A phenylalanine on a loop, beside a largely helical surface of charged and hydrophobic side chains, was the landmark of this site. It belonged to the target, a CD3324 family protein from an uncultured Acetatifactor species, and the binder was a nanobody. No binding measurements enter this account; every structure and outcome was computed.

Target sequence: MSYINADIVLPKELIKEIQKYVNGVNLYIPKVPEAKRACSSYRLELSRRNREIYQLSLQGEKVSELAATYFLSEKSIYRILGEMKRR

Starting nanobody, numbered sequentially along its chain: QVQLVESGGGLVQAGGSLRLSCAASGRTSSILRVGWFRQAPGKERDIVAAITWSFDLTYYADSVKGRFTISRDNAKNTVYLQMNSLKPEDTAVYYCNANVKNFGSGGIYKSWGQGTQVTVSS

This is the structural model for those sequences.
């Protein structure tokens, strides 16, 4: 399966708005057609955050401390760590 | 280690604005994120806003979204909280806080500033 979990890339409020239309499904989001250096800056910042979280986890930091530090749920931390391991 | 110094608090009428500053010094490369917390009389210290140190991801409490903006000046190792449309319920001591990676022994520790009073009169 090739999809991204919404709760680690989108704000919760946006997910709630989407859930008014579709829920519990995989949703294709069309790609921006031109070069997107400015459009991808948020995704780049998320990627940098996730790398930092993963490195701290390898150094022995607890999931609960990582969640508190970055204002994420522990569920989101576990998903980030799982996805970083597959890379 | 890391030291934090807050400034910019004061007295302001409802609807007004203030800008808080948090200047970090010491081993600032070990900072993971900086947050603003506040404590009103008789209440617990609550998160207000936070920003990651090495990149620009932000968090805001629901009560301040749209009114407060957190930002960082990398050249000055300083984090700002711009507070607009202030309300009497924003009255509190505002604290700057950093989560800091403790190299050597592992772990994350917290560093706190001294606090700055913000008072919003009706």
């Amino acid at each position: 399966m090739s999809y991204i979990n919404a709760d680690i890339v989108l704000p919760k409020e946006l997910i709630k708005e989407i859930q008014k239309y579709v829920n519990g499904v995989n949703l294709y989001i069309p790609k921006v057609p031109e070069a997107k250096r400015a459009c991808s800056s948020y995704r780049l910042e998320l990627s940098r955050r996730n790398r930092e979280i993963y490195q701290l986890s390898l150094q022995g930091e607890k999931v609960s401390e990582l969640a508190a530090t970055y204002f994420l749920s522990e569920k989101s931390i576990y998903r980030i760590l799982g996805e970083m391991k597959r890379r | 280690q890391v030291q934090l110094v807050e400034s910019g608090g004061g007295l302001v009428q409802a609807g007004g604005s203030l800008r808080l500053s948090c200047a970090a010094s010491g081993r600032t490369s070990s900072i993971l994120r900086v947050g603003w917390f506040r404590q009103a009389p008789g209440k617990e210290r609550d998160i207000v806003a936070a920003i990651t140190w090495s990149f620009d991801l932000t968090y805001y409490a629901d009560s301040v979204k749209g009114r407060f903006t957190i930002s960082r000046d990398n050249a000055k190792n300083t984090v700002y909280l711009q507070m607009n449309s202030l309300k009497p319920e924003d009255t509190a001591v505002y604290y700057c806080n950093a989560n800091v990676k403790n190299f050597g022994s592992g772990g994350i520790y917290k560093s706190w500033g001294q606090g700055t009073q913000v008072t919003v009169s009706s």

In the starting model, that landmark, Phe71, lay against the binder's Arg33, Ile47, Ala50 and Tyr59. The binder's CDR2 covered the target's helical stretch from Tyr42 to Glu52, while CDR1 and CDR3 met the target's Leu56 and Thr69. Each candidate was made from the running best and compared with it.

## Candidate 1: position 32

The edit p.Leu32Tyr, in CDR1, was likely very detrimental to binding. Leucine had rested against the target's Leu56 and Thr69, whereas tyrosine yielded no reliable pose. A larger, polar-tipped ring may not have fitted there.

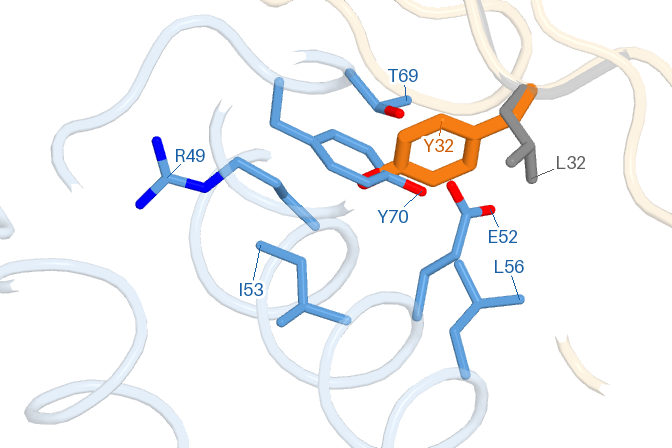
The edit p.Leu32Tyr is overlaid on the earlier pose near the target's Leu56 and Thr69, with the old side chain gray, the new one orange and target residues blue. The close-ups each come from a single predicted structure, whose polar contacts are dashed; the text follows the consensus of the predictions, so the two can differ.

## Candidate 2: position 57

Carrying p.Leu57Val in CDR2, the binder was predicted to be strongly impaired in binding. Leucine had nestled among the target's Tyr42, Glu45, Leu46 and Arg49. The valine variant could not be placed with confidence, perhaps because its shorter side chain underfilled this patch.

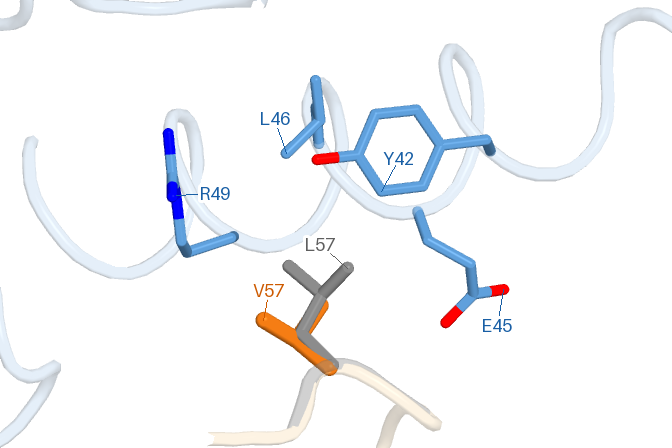
The edit p.Leu57Val is overlaid on the earlier pose beside the target's Tyr42, Glu45, Leu46 and Arg49.

## Candidate 3: position 57

The predicted effect of p.Leu57Asn on binding was strongly negative. Asparagine is close to leucine in size but polar, and no dependable pose emerged. The patch around the target's Tyr42 and Leu46 seemed to need hydrophobic surface.

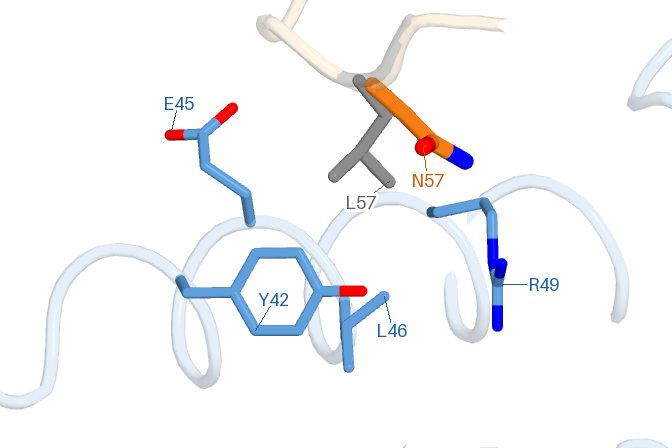
The edit p.Leu57Asn is overlaid on the earlier pose near the target's Tyr42 and Leu46.

## Candidate 4: position 55

The CDR2 edit p.Phe55Tyr was likely detrimental to binding. Phenylalanine had lain against the target's Arg48, Arg49 and Glu52, charged residues whose carbon stems can support a ring. Tyrosine left the pose uncertain, so the contacts could not show why its hydroxyl was unwelcome.

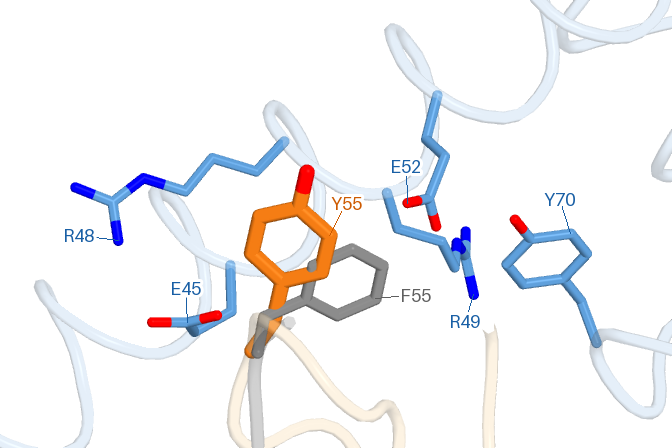
The edit p.Phe55Tyr is shown with the target's Arg48, Arg49 and Glu52.

## Candidate 5: position 108

With p.Ile108Phe in CDR3, the binder was predicted to bind less well. Isoleucine had touched the target's Glu61, while the phenylalanine variant had no trustworthy placement. A flat ring may have been a poor substitute for a compact, branched chain.

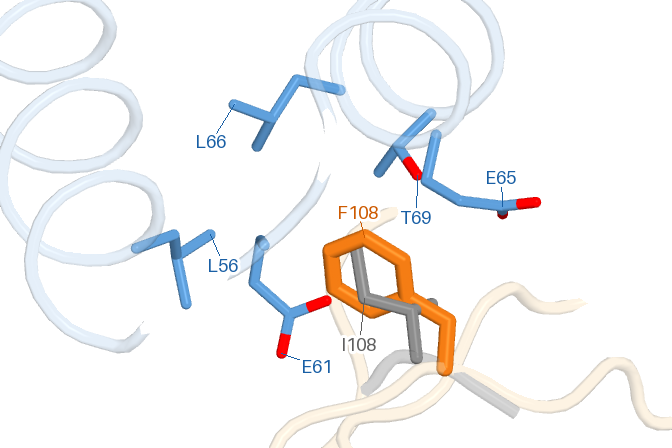
The edit p.Ile108Phe is shown near the target's Glu61, Glu65 and Thr69.

## Candidate 6: position 56

The computed effect of p.Asp56Glu, in CDR2, on binding was about neutral. Both residues made a backbone hydrogen bond to the target's Glu45. Lengthening the side chain preserved that bond and the negative charge, and the starting design remained the running best.

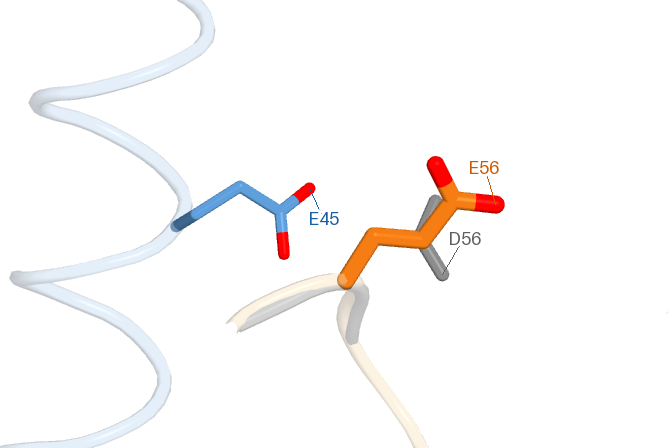
The edit p.Asp56Glu is shown beside the target's Glu45.

## Candidate 7: position 33

The CDR1 edit p.Arg33Ser was likely highly beneficial for binding, and it became part of the running best. Serine kept arginine's hydrogen bond to the backbone of the target's Thr69 and its contact with Phe71, but no longer leaned on Thr69. The binder also lost Ile47's contact with Phe71 and Asn99's hydrogen bond to Thr69.

These losses did not explain the gain. Possibly the small side chain let the surfaces settle together, since the binder's Ile108 now reached the target's Glu65 and Thr69 as well.

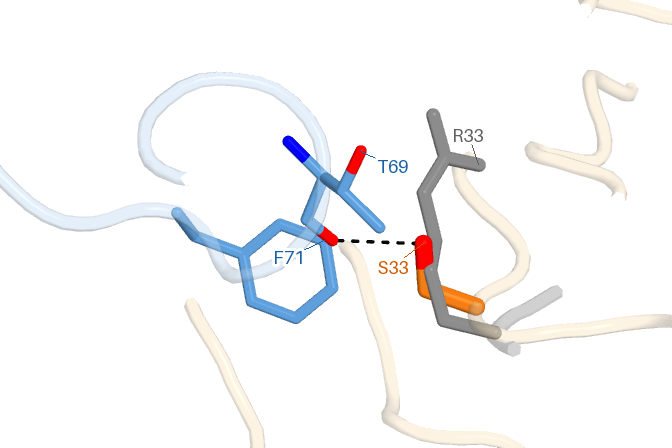
The edit p.Arg33Ser is shown with the target's Thr69 and Phe71.

## Candidate 8: position 108

Carrying p.Ile108Arg, the binder was expected to bind far less well. Isoleucine had fitted against the target's Glu61, Glu65 and Thr69; arginine produced no convincing pose, despite the nearby acids. Shape apparently mattered more here than complementary charge.

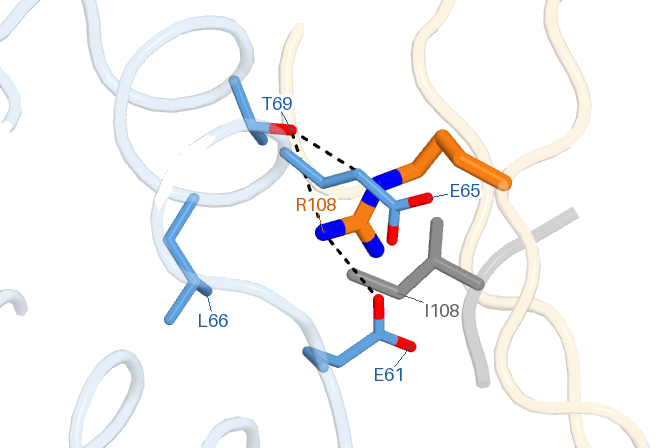
The edit p.Ile108Arg is shown with the target's Glu61, Glu65 and Thr69.

## Candidate 9: positions 56 and 57

The predicted effect of p.Asp56Met/p.Leu57Phe on binding was positive, and both edits were carried forward. Aspartate had made a backbone hydrogen bond to the target's Glu45 while holding a like charge close to it. Methionine gave up both and lay against the target's Tyr42 and Glu45. Phenylalanine kept leucine's partners, Tyr42, Glu45, Leu46 and Arg49. Relieved repulsion and fuller hydrophobic coverage were both plausible, but neither edit was tested alone.

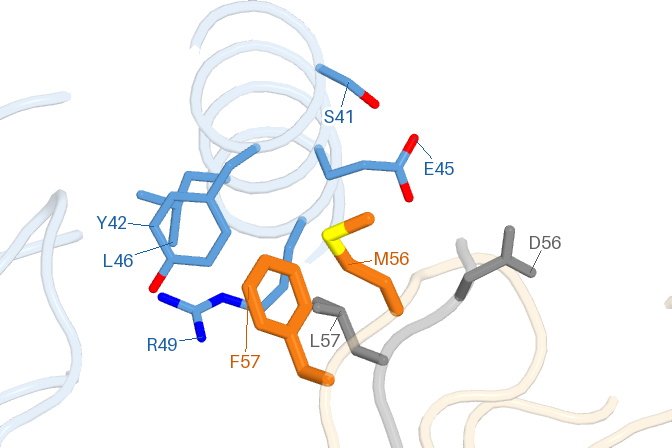
The edits p.Asp56Met/p.Leu57Phe are shown with the target's Tyr42, Glu45, Leu46 and Arg49.

## Candidate 10: position 57

The edit p.Phe57Asn was likely very harmful to binding. Where the ring had covered the patch, asparagine only grazed the target's Leu46 and Arg49, and the binder's Met56 lost the target's Tyr42. This again suggested a need for hydrophobic bulk.

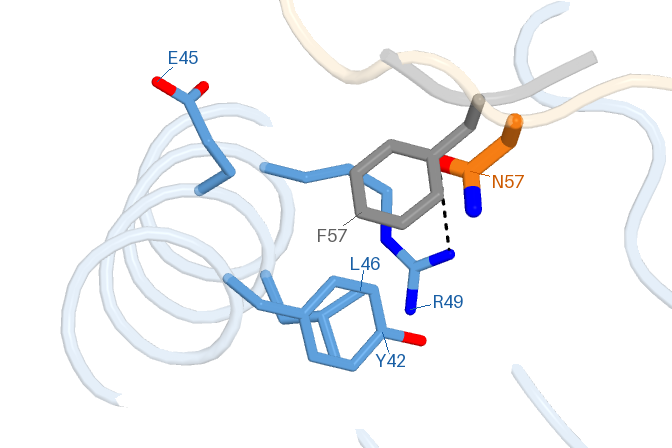
The edit p.Phe57Asn is shown with the target's Tyr42, Leu46 and Arg49.

## Candidate 11: positions 32 and 55

With p.Leu32Arg/p.Phe55Asn, the binder was severely impaired in predicted binding. The hydrophobic side chains facing the target's Leu56 and Thr69, and its Arg48, Arg49 and Glu52, both became polar. No credible pose remained, and the two effects could not be separated.

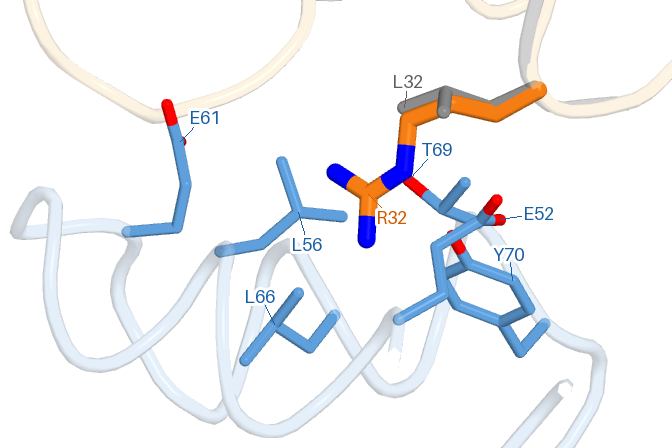
The edit p.Leu32Arg is overlaid on the earlier pose near the target's Leu56 and Thr69.

## Candidate 12: positions 33 and 108

The modelled effect of p.Ser33Asn/p.Ile108Phe on binding was strongly negative. Both new residues kept their predecessors' contacts, and the binder's Lys101 gained a salt bridge to the target's Glu61. However, the binder's Leu32 lost the target's Leu56, and its Asn99 lost Thr69. The added bulk may have displaced these neighbors.

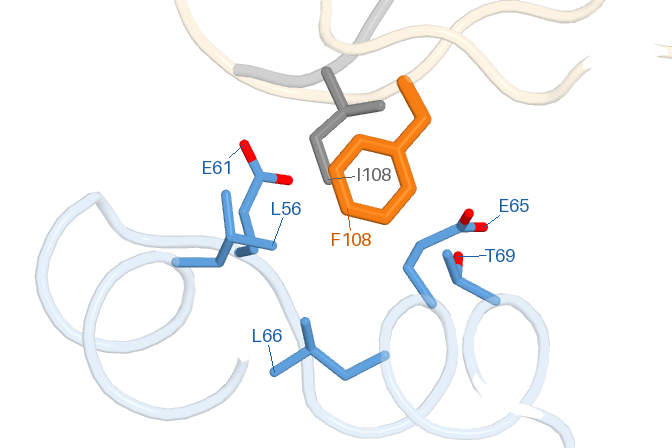
The edit p.Ile108Phe is shown with the target's Glu61, Glu65 and Thr69.

## Candidate 13: positions 33 and 55

The pair p.Ser33Thr/p.Phe55Leu was likely detrimental to binding. Threonine kept serine's contacts and added packing against the target's Thr69 and Tyr70, while leucine held Arg48 and Arg49 but missed Glu52. The binder also lost Lys101's hydrogen bond to the target's Gln59 and Ile108's contact with Glu65. Either edit could have been responsible.

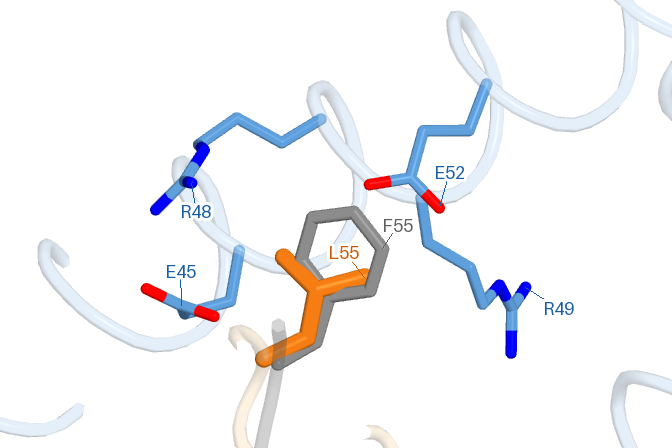
The edit p.Phe55Leu is shown with the target's Arg48, Arg49 and Glu52.

## Candidate 14: positions 54 and 55

Carrying p.Ser54Trp/p.Phe55Gln in CDR2, the binder was predicted to bind much less well. Serine had only brushed the target's Glu45, while phenylalanine had covered Arg48, Arg49 and Glu52. The variant found no well-defined pose, which could have reflected crowding by tryptophan, loss of the phenyl ring, or both.

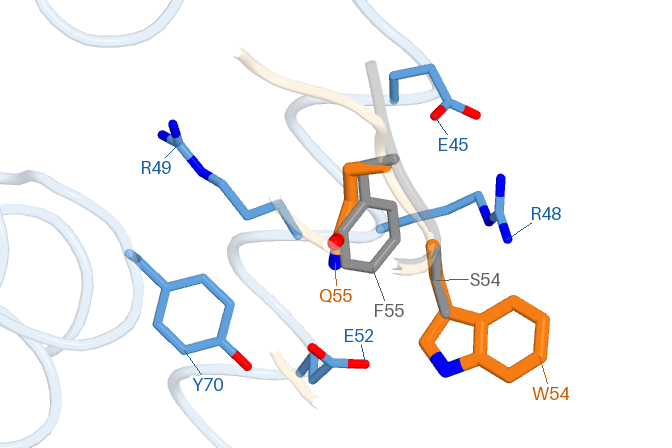
The edits p.Ser54Trp/p.Phe55Gln are overlaid on the earlier pose near the target's Glu45, Arg48, Arg49 and Glu52.

## Candidate 15: position 107

The expected effect of p.Gly107Leu, in CDR3, on binding was roughly neutral. Glycine's backbone hydrogen bond to the target's Glu61 gave way to side-chain packing there, and the binder's Leu32 gained contact with the target's Glu52. The exchange seemed even, and glycine was retained.

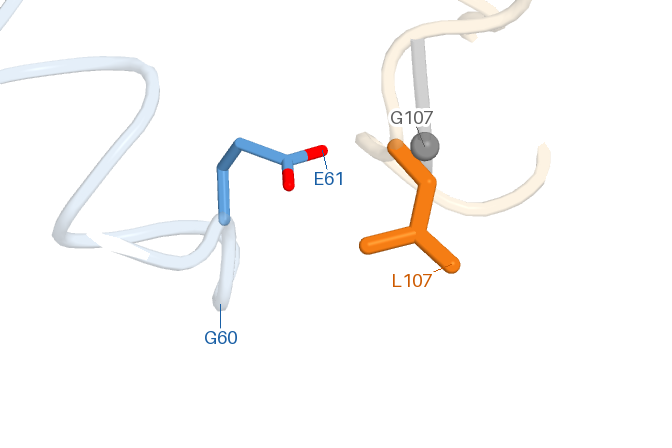
The edit p.Gly107Leu is shown beside the target's Gly60 and Glu61.

## Candidate 16: position 107

The edit p.Gly107Asp was likely very detrimental to binding. Aspartate lost the hydrogen bond to the target's Glu61 and made no lasting contact, while the binder's Ile108 left the target's Thr69. Since leucine had been tolerated, repulsion from Glu61 was a likelier cause than size.

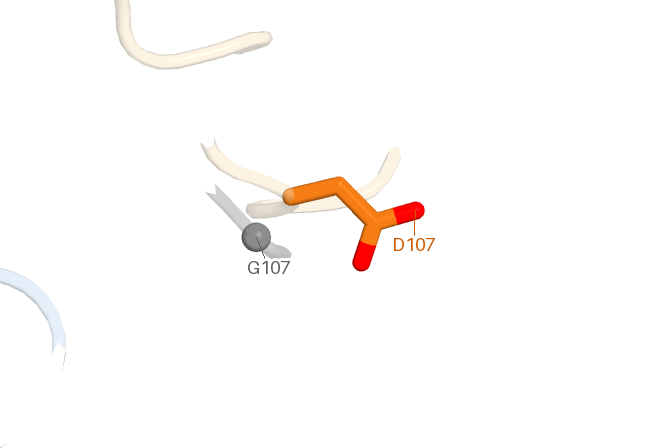
The edit p.Gly107Asp is shown with the old binder overlaid on the new pose and no target residue close enough to draw.

## Candidate 17: position 33

With the reversion p.Ser33Arg, the binder was greatly impaired in predicted binding. Arginine touched the target's Thr69 and Phe71 but lacked serine's hydrogen bond to the Thr69 backbone. The binder's Asn99 and Ile108 stopped packing against Thr69, although Asn99 gained a hydrogen bond to it and the binder's Lys65 reached the target's Glu13. Arginine again appeared too bulky for a close fit.

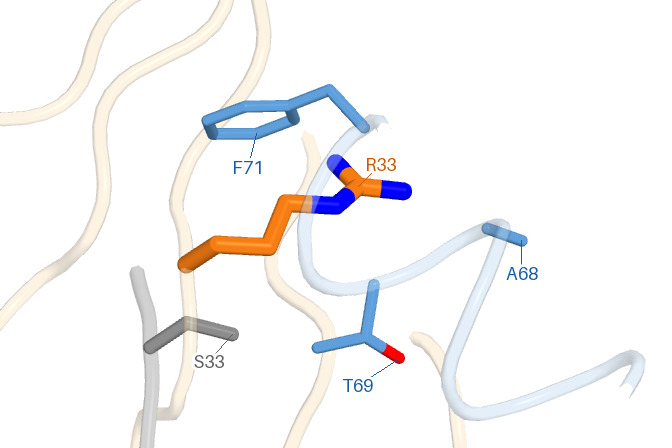
The edit p.Ser33Arg is shown with the target's Ala68, Thr69 and Phe71.

## What the predictions favored

The overall best was candidate 9, carrying p.Arg33Ser/p.Asp56Met/p.Leu57Phe. It was predicted to bind far better than the start, with moderate confidence in its modelled interface.

Final sequence: QVQLVESGGGLVQAGGSLRLSCAASGRTSSILSVGWFRQAPGKERDIVAAITWSFMFTYYADSVKGRFTISRDNAKNTVYLQMNSLKPEDTAVYYCNANVKNFGSGGIYKSWGQGTQVTVSS

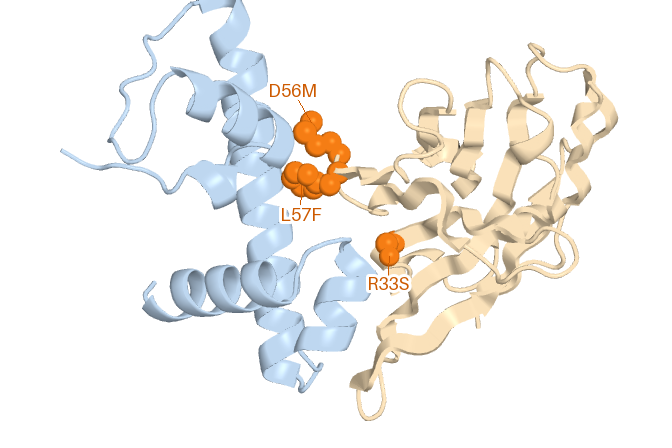
The whole final complex is shown with the target pale blue, the binder pale orange and the side chains that differ from the start as orange spheres.

The predictions favored a small serine at binder position 33, hydrogen-bonded to the target's Thr69 backbone and joining the binder's Ala50, Thr52 and Tyr59 around Phe71. Along the target's helix, they favored hydrophobic cover from CDR2: Phe55 over Arg48, Arg49 and Glu52, and Met56 with Phe57 over the Tyr42 patch. Aliphatic side chains suited binder positions 32 and 108, which faced the target's Leu56 and Glu61, respectively, and shared Thr69.

The predictions disfavored arginine at binder position 33, short or polar residues at 57, tyrosine at 32 or 55, phenylalanine or arginine at 108, and aspartate at 107. Although the site was rich in charges, it appeared to reward well-fitted, uncharged side chains.